Client: The target is methylated-DNA--[protein]-cysteine S-methyltransferase from Prevotellaceae: MMRQIVYGFSDSPFGHIIVARTWEGICDLQFLDYNRLETIHQLAKRWGVYTPTTQNDTMAQTVERVIFEGYDHPLKLDIKGTDFQLRVWNEVQKVPFGHTATYLDIAKGIGEPKAVRAVATAIAQNPIAMLIPCHRIIHSDGTTGEYHWGKELKQQLIDWEKDSLLNAQK

The starting antibody Fv is: VH: EVQLVESGGGLVQPGGSLRLSCAASGFDILLGSIHWVRQAPGKGLEWVGAIRILFGRTNYADSVKGRFTISADTSKNTAYLQMNSLRAEDTAVYYCARLHPLYILYLRQYWGQGTLVTVSS VL: DIQMTQSPSSLSASVGDRVTITCRASQVIDDDLAWYQQKPGKAPKLLIYAASSLQSGVPSRFSGSGSGTDFTLTISSLQPEDFATYYCQQDFEPPLTFGQGTKVEIK

Modelled complex:
Amino acid sequence: MMRQIVYGFSDSPFGHIIVARTWEGICDLQFLDYNRLETIHQLAKRWGVYTPTTQNDTMAQTVERVIFEGYDHPLKLDIKGTDFQLRVWNEVQKVPFGHTATYLDIAKGIGEPKAVRAVATAIAQNPIAMLIPCHRIIHSDGTTGEYHWGKELKQQLIDWEKDSLLNAQK
Amino acid sequence: EVQLVESGGGLVQPGGSLRLSCAASGFDILLGSIHWVRQAPGKGLEWVGAIRILFGRTNYADSVKGRFTISADTSKNTAYLQMNSLRAEDTAVYYCARLHPLYILYLRQYWGQGTLVTVSS
Amino acid sequence: DIQMTQSPSSLSASVGDRVTITCRASQVIDDDLAWYQQKPGKAPKLLIYAASSLQSGVPSRFSGSGSGTDFTLTISSLQPEDFATYYCQQDFEPPLTFGQGTKVEIK
Repeated sequence: MMRQIVYGFSDSPFGHIIVARTWEGICDLQFLDYNRLETIHQLAKRWGVYTPTTQNDTMAQTVERVIFEGYDHPLKLDIKGTDFQLRVWNEVQKVPFGHTATYLDIAKGIGEPKAVRAVATAIAQNPIAMLIPCHRIIHSDGTTGEYHWGKELKQQLIDWEKDSLLNAQK
Repeated sequence: EVQLVESGGGLVQPGGSLRLSCAASGFDILLGSIHWVRQAPGKGLEWVGAIRILFGRTNYADSVKGRFTISADTSKNTAYLQMNSLRAEDTAVYYCARLHPLYILYLRQYWGQGTLVTVSS
Repeated sequence: DIQMTQSPSSLSASVGDRVTITCRASQVIDDDLAWYQQKPGKAPKLLIYAASSLQSGVPSRFSGSGSGTDFTLTISSLQPEDFATYYCQQDFEPPLTFGQGTKVEIK
């Protein structure tokens, strides 16, 4: 049967976002830059240019509130990828809010300690920002590393999560 | 491994107060939410409220709003339900539950075995 | 507040029967609907989340369907351990609300 994409836009503390879902769950979450039309074009290629879409910004705003504002609503993901990508992304999801892990930690976690470069490539291909928390994955020397949506944003997200955790423990 | 244990139930007179505890082990209550659900004898389930400790966010059912307060002590990994101005209709078994981790994806739920609160004169 | 109405409130069935329980929300809740099983003296146990997703460790004879306002829990072939009370619950917005329950009894 024909698959349908529902997508929408929301403001967030770290910029504008687009969120997309299928009937199975959230399939895409991207931080937007000033060139929103080019970003939408790239997302259409990923979703398939002939895939029916419907816009629903309330859906995206709800997801934003869960991620950044503490709304207590579970989110279901619809993650597509190669078997290797799925193993990597599942391992990344185990890194808790306010904590970091290294690319080597992820490689070890999937049972492939020699595959650090391939792990980094899979992490860079993350389709769902925040909910697959690749911003929490850093180099062994403590340097932040690359992020699909920018190094500066990655550091801001890491800092925000650490600050949130420290403030809650008071 | 993961366990929730309620305590603090008992007999209390109308207008009285009682504090229930929900002690968690095997997970950090900071990284999820704790819900309180009650069930009056022979009746169905009623959601009472929840706390998401990381963001300091609480929500309550209208039937208890203003009388009940949910809080937590992260150093003890314990959530609390403070019940004030108790009424006969608050008589129930009170469960605490962890419905999901922070945001998503850990779909396994954990429930305590419940603690009985009886409000009667 | 979102009201959840279950039907029937009770039913009698035999081992091997197909059992269907319905739940109606007072407003659209998309697929934010869970089904729980509860046996006497025990805490509720999650069976179905997101209207149709089977929780880990739950037998495949349980299935859920529906979206929007009308939802169904189906037990394809009732087993002795399935005699219990079943609740739907919306997780769309606080306050979270349960249906009144459906007691499934042995005939």

Consultant: All structures and effects on binding here are computed from a model's assessment of the interface, not measured.

Client: I number each chain sequentially, marking binder residues HC or LC for heavy or light chain and leaving target residues unmarked. What comes of phenylalanine in place of HC Leu31, proline in place of HC Tyr103 and leucine in place of LC Asp31?

Consultant: A large predicted loss, with no reliable binding geometry. HC Tyr103 originally rests against Val66, Ile67, Phe97 and Leu131 and hydrogen-bonds to the Ile67 backbone. The other two positions contribute little contact, so losing that aromatic ring is the likeliest cause, though it is not isolated.

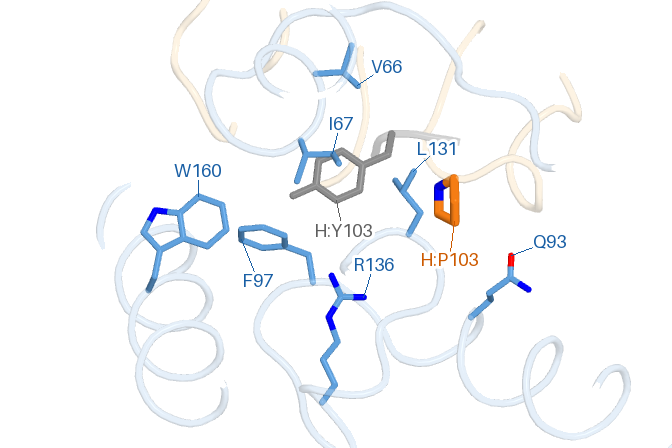
Proline in place of HC Tyr103, overlaid on the earlier pose near Ile67, Phe97 and Leu131, with the old side chain gray, the new orange and target residues blue. In every panel, a dashed line is a polar contact in that particular model; the text goes by what most predictions agree on, which may be fewer bonds.

Client: What about tyrosine in place of both HC Leu107 and LC Asp91, with leucine in place of LC Phe92?

Consultant: Predicted binding is improved, making this the running best. LC Tyr91 keeps the contact with Pro74 and adds a backbone hydrogen bond to His73, while LC Leu92 only grazes the target and HC Tyr107 makes no lasting contact. A ring may suit proline better than a carboxylate does, but the credit is shared. The gain comes despite losses elsewhere, including the HC Arg52 salt bridge to Asp72.

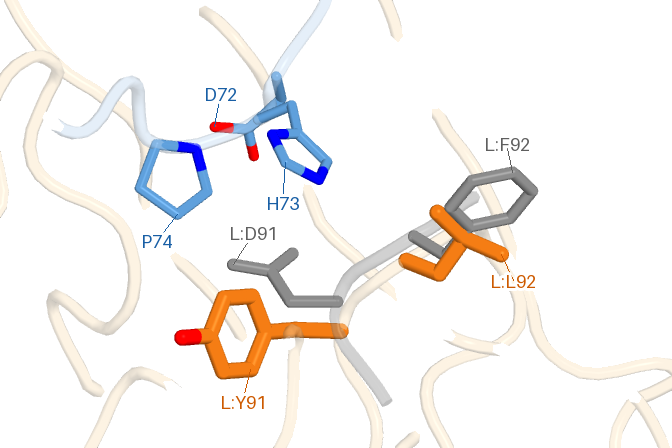
Tyrosine in place of LC Asp91 and leucine in place of LC Phe92, beside Asp72, His73 and Pro74.

Client: And serine in place of HC Arg57, with aspartate in place of LC Glu93?

Consultant: The calculation strongly disfavors the pair. In the running best, HC Arg57 lies against Tyr71 and LC Glu93 brushes it; the variant cannot be placed reliably. Shortening both may leave that ring poorly supported.

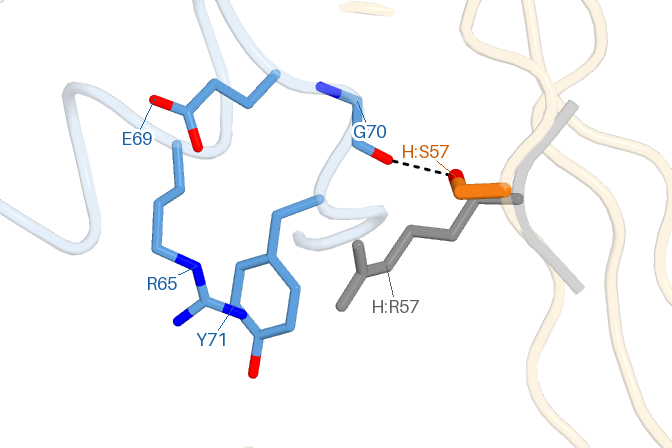
Serine in place of HC Arg57, near Glu69, Gly70 and Tyr71.

Client: How does tyrosine in place of HC His35 fare, with aspartate in place of HC Phe55?

Consultant: Predicted binding is greatly reduced, and the complex becomes uncertain. The histidine hydrogen-bonds to Asp72, and the phenylalanine covers Glu69 and Gly70. Tyrosine could crowd Asp72, aspartate could repel Glu69, or both.

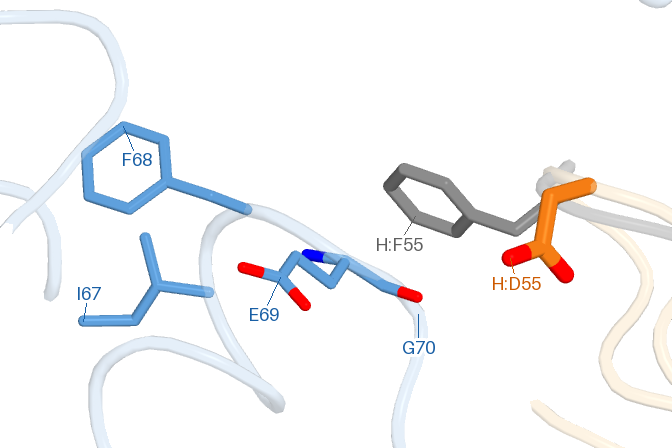
Aspartate in place of HC Phe55, overlaid on the earlier pose near Phe68, Glu69 and Gly70.

Client: What of tyrosine in place of HC Ser33 and methionine in place of HC Phe55?

Consultant: This is far inferior by the score, with no dependable pose. The small serine hydrogen-bonds to Asp72, where a bulky ring may not fit. Methionine also removes the flat surface lying over Glu69 and Gly70, so either substitution could be responsible.

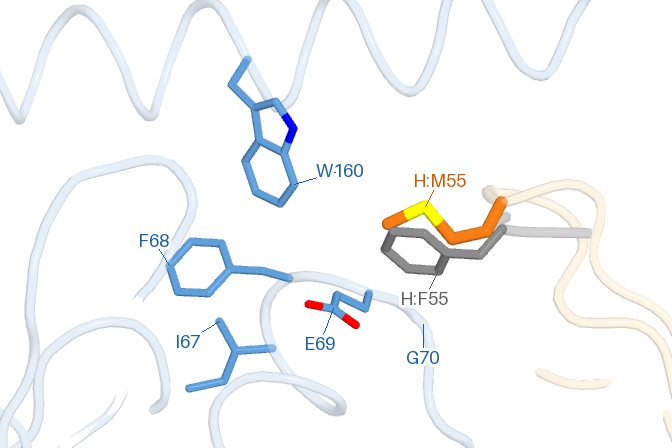
Methionine in place of HC Phe55, near Glu69, Gly70 and Trp160.

Client: And tryptophan in place of HC His100 alone?

Consultant: A predicted gain, which joins the running best. Histidine touches Asp72 and Pro74, whereas tryptophan settles on Pro74, plausibly offering the proline a broader aromatic face. Elsewhere, HC Arg57 gains a hydrogen bond to the Gly70 backbone and HC Phe55 leaves Glu69.

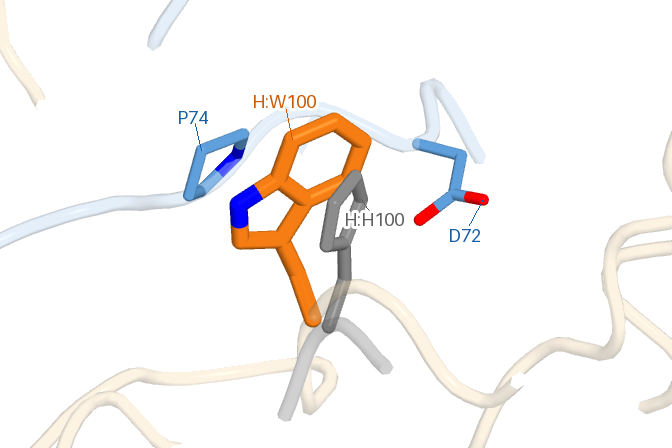
Tryptophan in place of HC His100, beside Asp72 and Pro74.

Client: What happens with lysine in place of HC Leu102 and methionine in place of LC Pro94?

Consultant: Predicted binding is sharply reduced, and no convincing complex emerges. HC Leu102 has no stable contact in the running best and LC Pro94 merely skims Tyr71, so the contacts do not explain this.

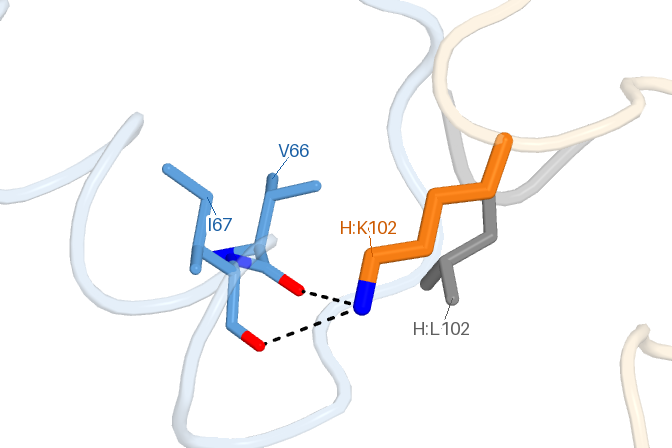
Lysine in place of HC Leu102, near Val66 and Ile67.

Client: How about phenylalanine in place of HC Trp100?

Consultant: It is inferior by the score, so tryptophan stays. Phenylalanine still meets Pro74, but hydrogen bonds from HC Arg57 to Gly70 and from LC Tyr91 to His73 disappear. The larger ring may seat the surrounding loops better.

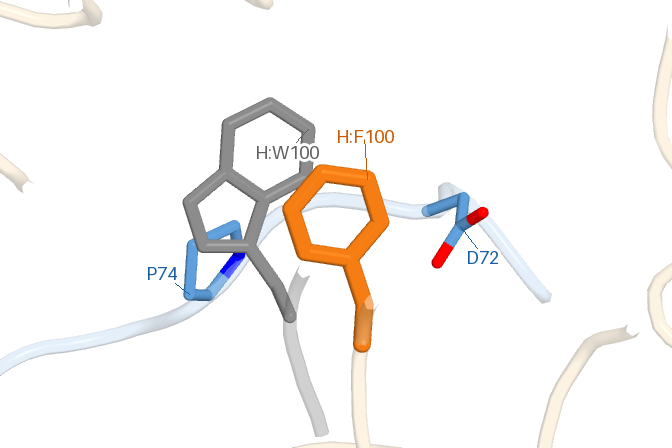
Phenylalanine in place of HC Trp100, beside Asp72 and Pro74.

Client: What about lysine in place of HC Leu31, phenylalanine in place of HC Leu54 and leucine in place of LC Pro94?

Consultant: This trial brings a large predicted loss and no trustworthy pose. HC Leu54 nestles against Phe97, Ser164 and Leu165, where phenylalanine may be too big. The other two originally touch only lightly, though lysine would bring charge near that same greasy patch.

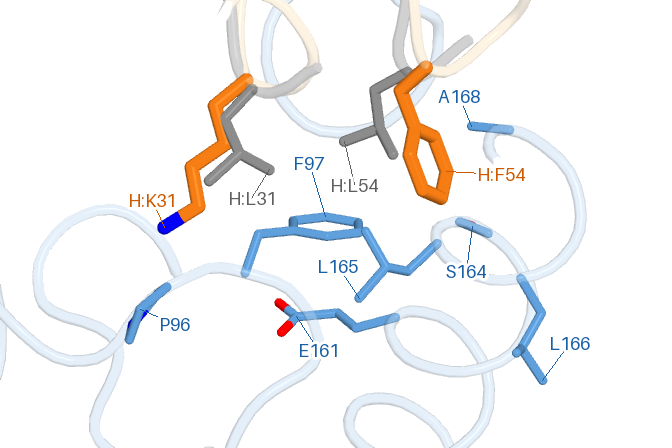
Phenylalanine in place of HC Leu54 and lysine in place of HC Leu31, overlaid on the earlier pose near Phe97, Ser164 and Leu165.

Client: And isoleucine in place of HC Arg57, with glutamate in place of LC Pro94?

Consultant: The calculation favors the pair, and both carry forward. Isoleucine trades arginine's hydrogen bonds to the Glu69 and Gly70 backbone for packing against Glu69. Glutamate lies against Tyr71, although close to the like-charged Asp72. HC Arg52 regains its salt bridge to Asp72, perhaps offsetting that repulsion.

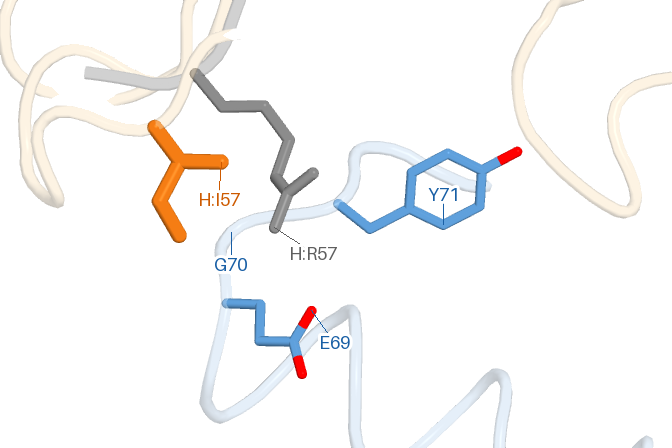
Isoleucine in place of HC Arg57, beside Glu69, Gly70 and Tyr71.

Client: What does glycine in place of both HC Ser33 and HC Tyr106 do?

Consultant: The result is superior by the score and becomes the running best. HC Gly33 hydrogen-bonds to Asp72 through its backbone, taking over from serine, while HC position 106 has no consistent contact either way. HC Arg52, HC Tyr103 and HC Tyr107 gain hydrogen bonds to the backbones of Glu69, Leu131 and Lys76, respectively, as some other bonds lapse. The glycines may let the loops resettle.

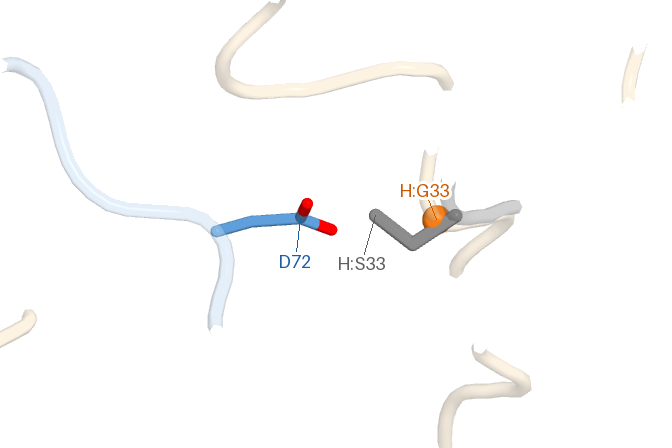
Glycine in place of HC Ser33, beside Asp72.

Client: How about tyrosine in place of LC Leu92 and tryptophan in place of LC Glu94?

Consultant: Together they are heavily disfavored by the calculation. Leucine's packing against Thr58 and backbone bond to Arg65 give way to a backbone bond to Tyr71. Tryptophan touches Tyr71 as glutamate does, but HC Gly33 loses its bond to Asp72 and HC Arg52 its hold on Glu69 and Tyr71. The added bulk may displace this target loop.

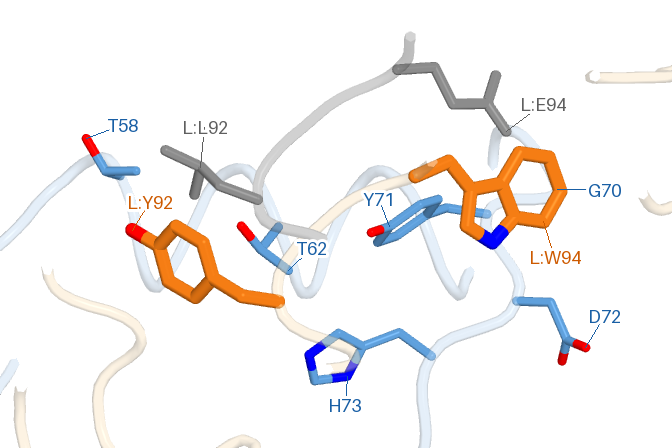
Tyrosine in place of LC Leu92 and tryptophan in place of LC Glu94, near Thr58, Tyr71 and Asp72.

Client: And arginine in place of both HC Leu30 and HC Tyr107?

Consultant: Predicted binding is reduced. HC Arg30 keeps the Ala168 contact and adds Gln169 and a bond to the Leu165 backbone. However, HC Arg107 gives up tyrosine's packing along Pro74, Leu75 and Lys76 and its hydrogen bonds to the backbone there, which probably outweighs those additions.

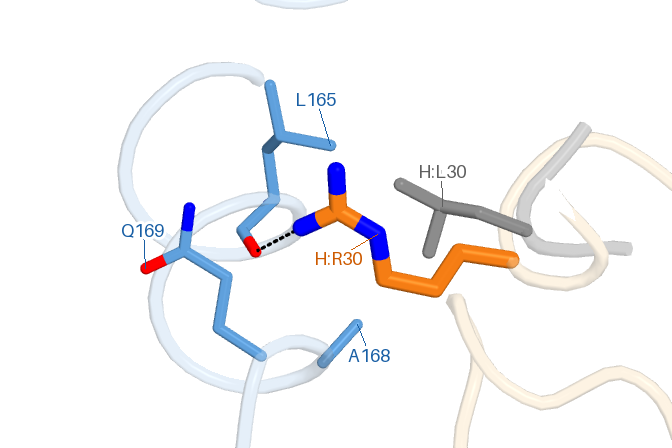
Arginine in place of HC Leu30, beside Leu165, Ala168 and Gln169.

Client: What about serine in place of HC Arg52?

Consultant: That alone gives a large predicted loss. Arginine bonds to the Glu69 backbone and lies along Gly70 and Tyr71; serine, apparently too short, keeps only Gly70. The bonds from HC Gly33 to Asp72 and HC Tyr103 to Leu131 also go.

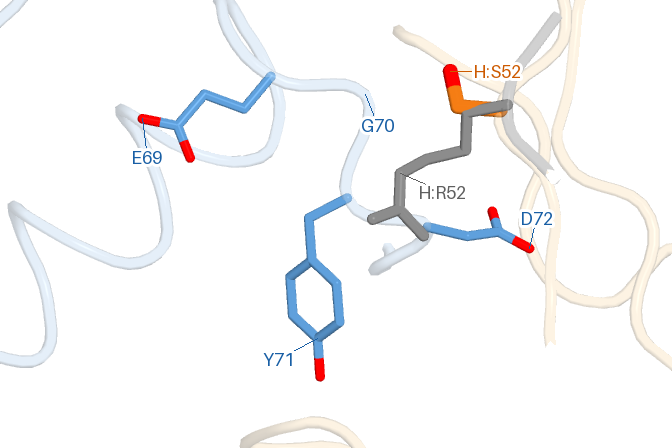
Serine in place of HC Arg52, near Glu69, Gly70, Tyr71 and Asp72.

Client: Which design is best overall?

Consultant: The one from the double-glycine trial, far superior to the start by the score and with a confidently modelled interface. It carries HC Gly33, Ile57, Trp100, Gly106 and Tyr107, plus LC Tyr91, Leu92 and Glu94.

Its sequence is: VH: EVQLVESGGGLVQPGGSLRLSCAASGFDILLGGIHWVRQAPGKGLEWVGAIRILFGITNYADSVKGRFTISADTSKNTAYLQMNSLRAEDTAVYYCARLWPLYILGYRQYWGQGTLVTVSS VL: DIQMTQSPSSLSASVGDRVTITCRASQVIDDDLAWYQQKPGKAPKLLIYAASSLQSGVPSRFSGSGSGTDFTLTISSLQPEDFATYYCQQYLEEPLTFGQGTKVEIK

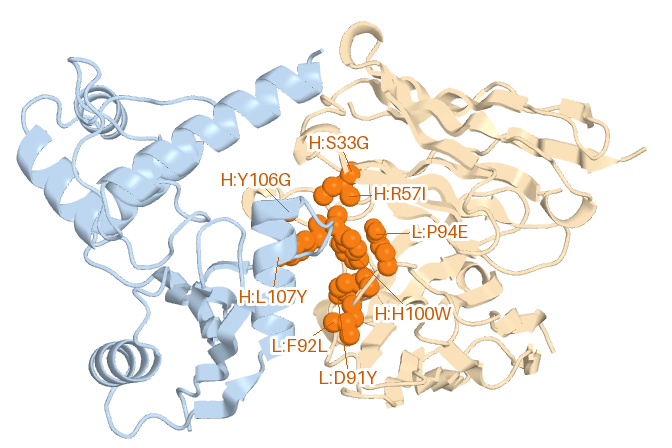
The whole final complex, with the target pale blue, the binder pale orange and side chains that differ from the start as orange spheres.

Client: What does this target want from a binder?

Consultant: The predictions favor a close fit along Glu69 to Lys76. Single substitutions give the clearest support to the long, hydrogen-bonding HC Arg52 and the broad ring of HC Trp100 on Pro74. Contacts and grouped substitutions suggest flanking Pro74 with LC Tyr91 and HC Tyr107, and meeting Asp72 with HC His35 and a small residue at HC position 33. HC Leu54, HC Phe55 and HC Tyr103 supply hydrophobic cover around Phe97, Leu131, Trp160 and Leu165.

The predictions disfavor shortening HC Arg52 or shrinking HC Trp100. Less certainly, since those changes come in combinations, they also argue against adding bulk around Tyr71 and Asp72 and against removing the rings at HC positions 55, 103 and 107.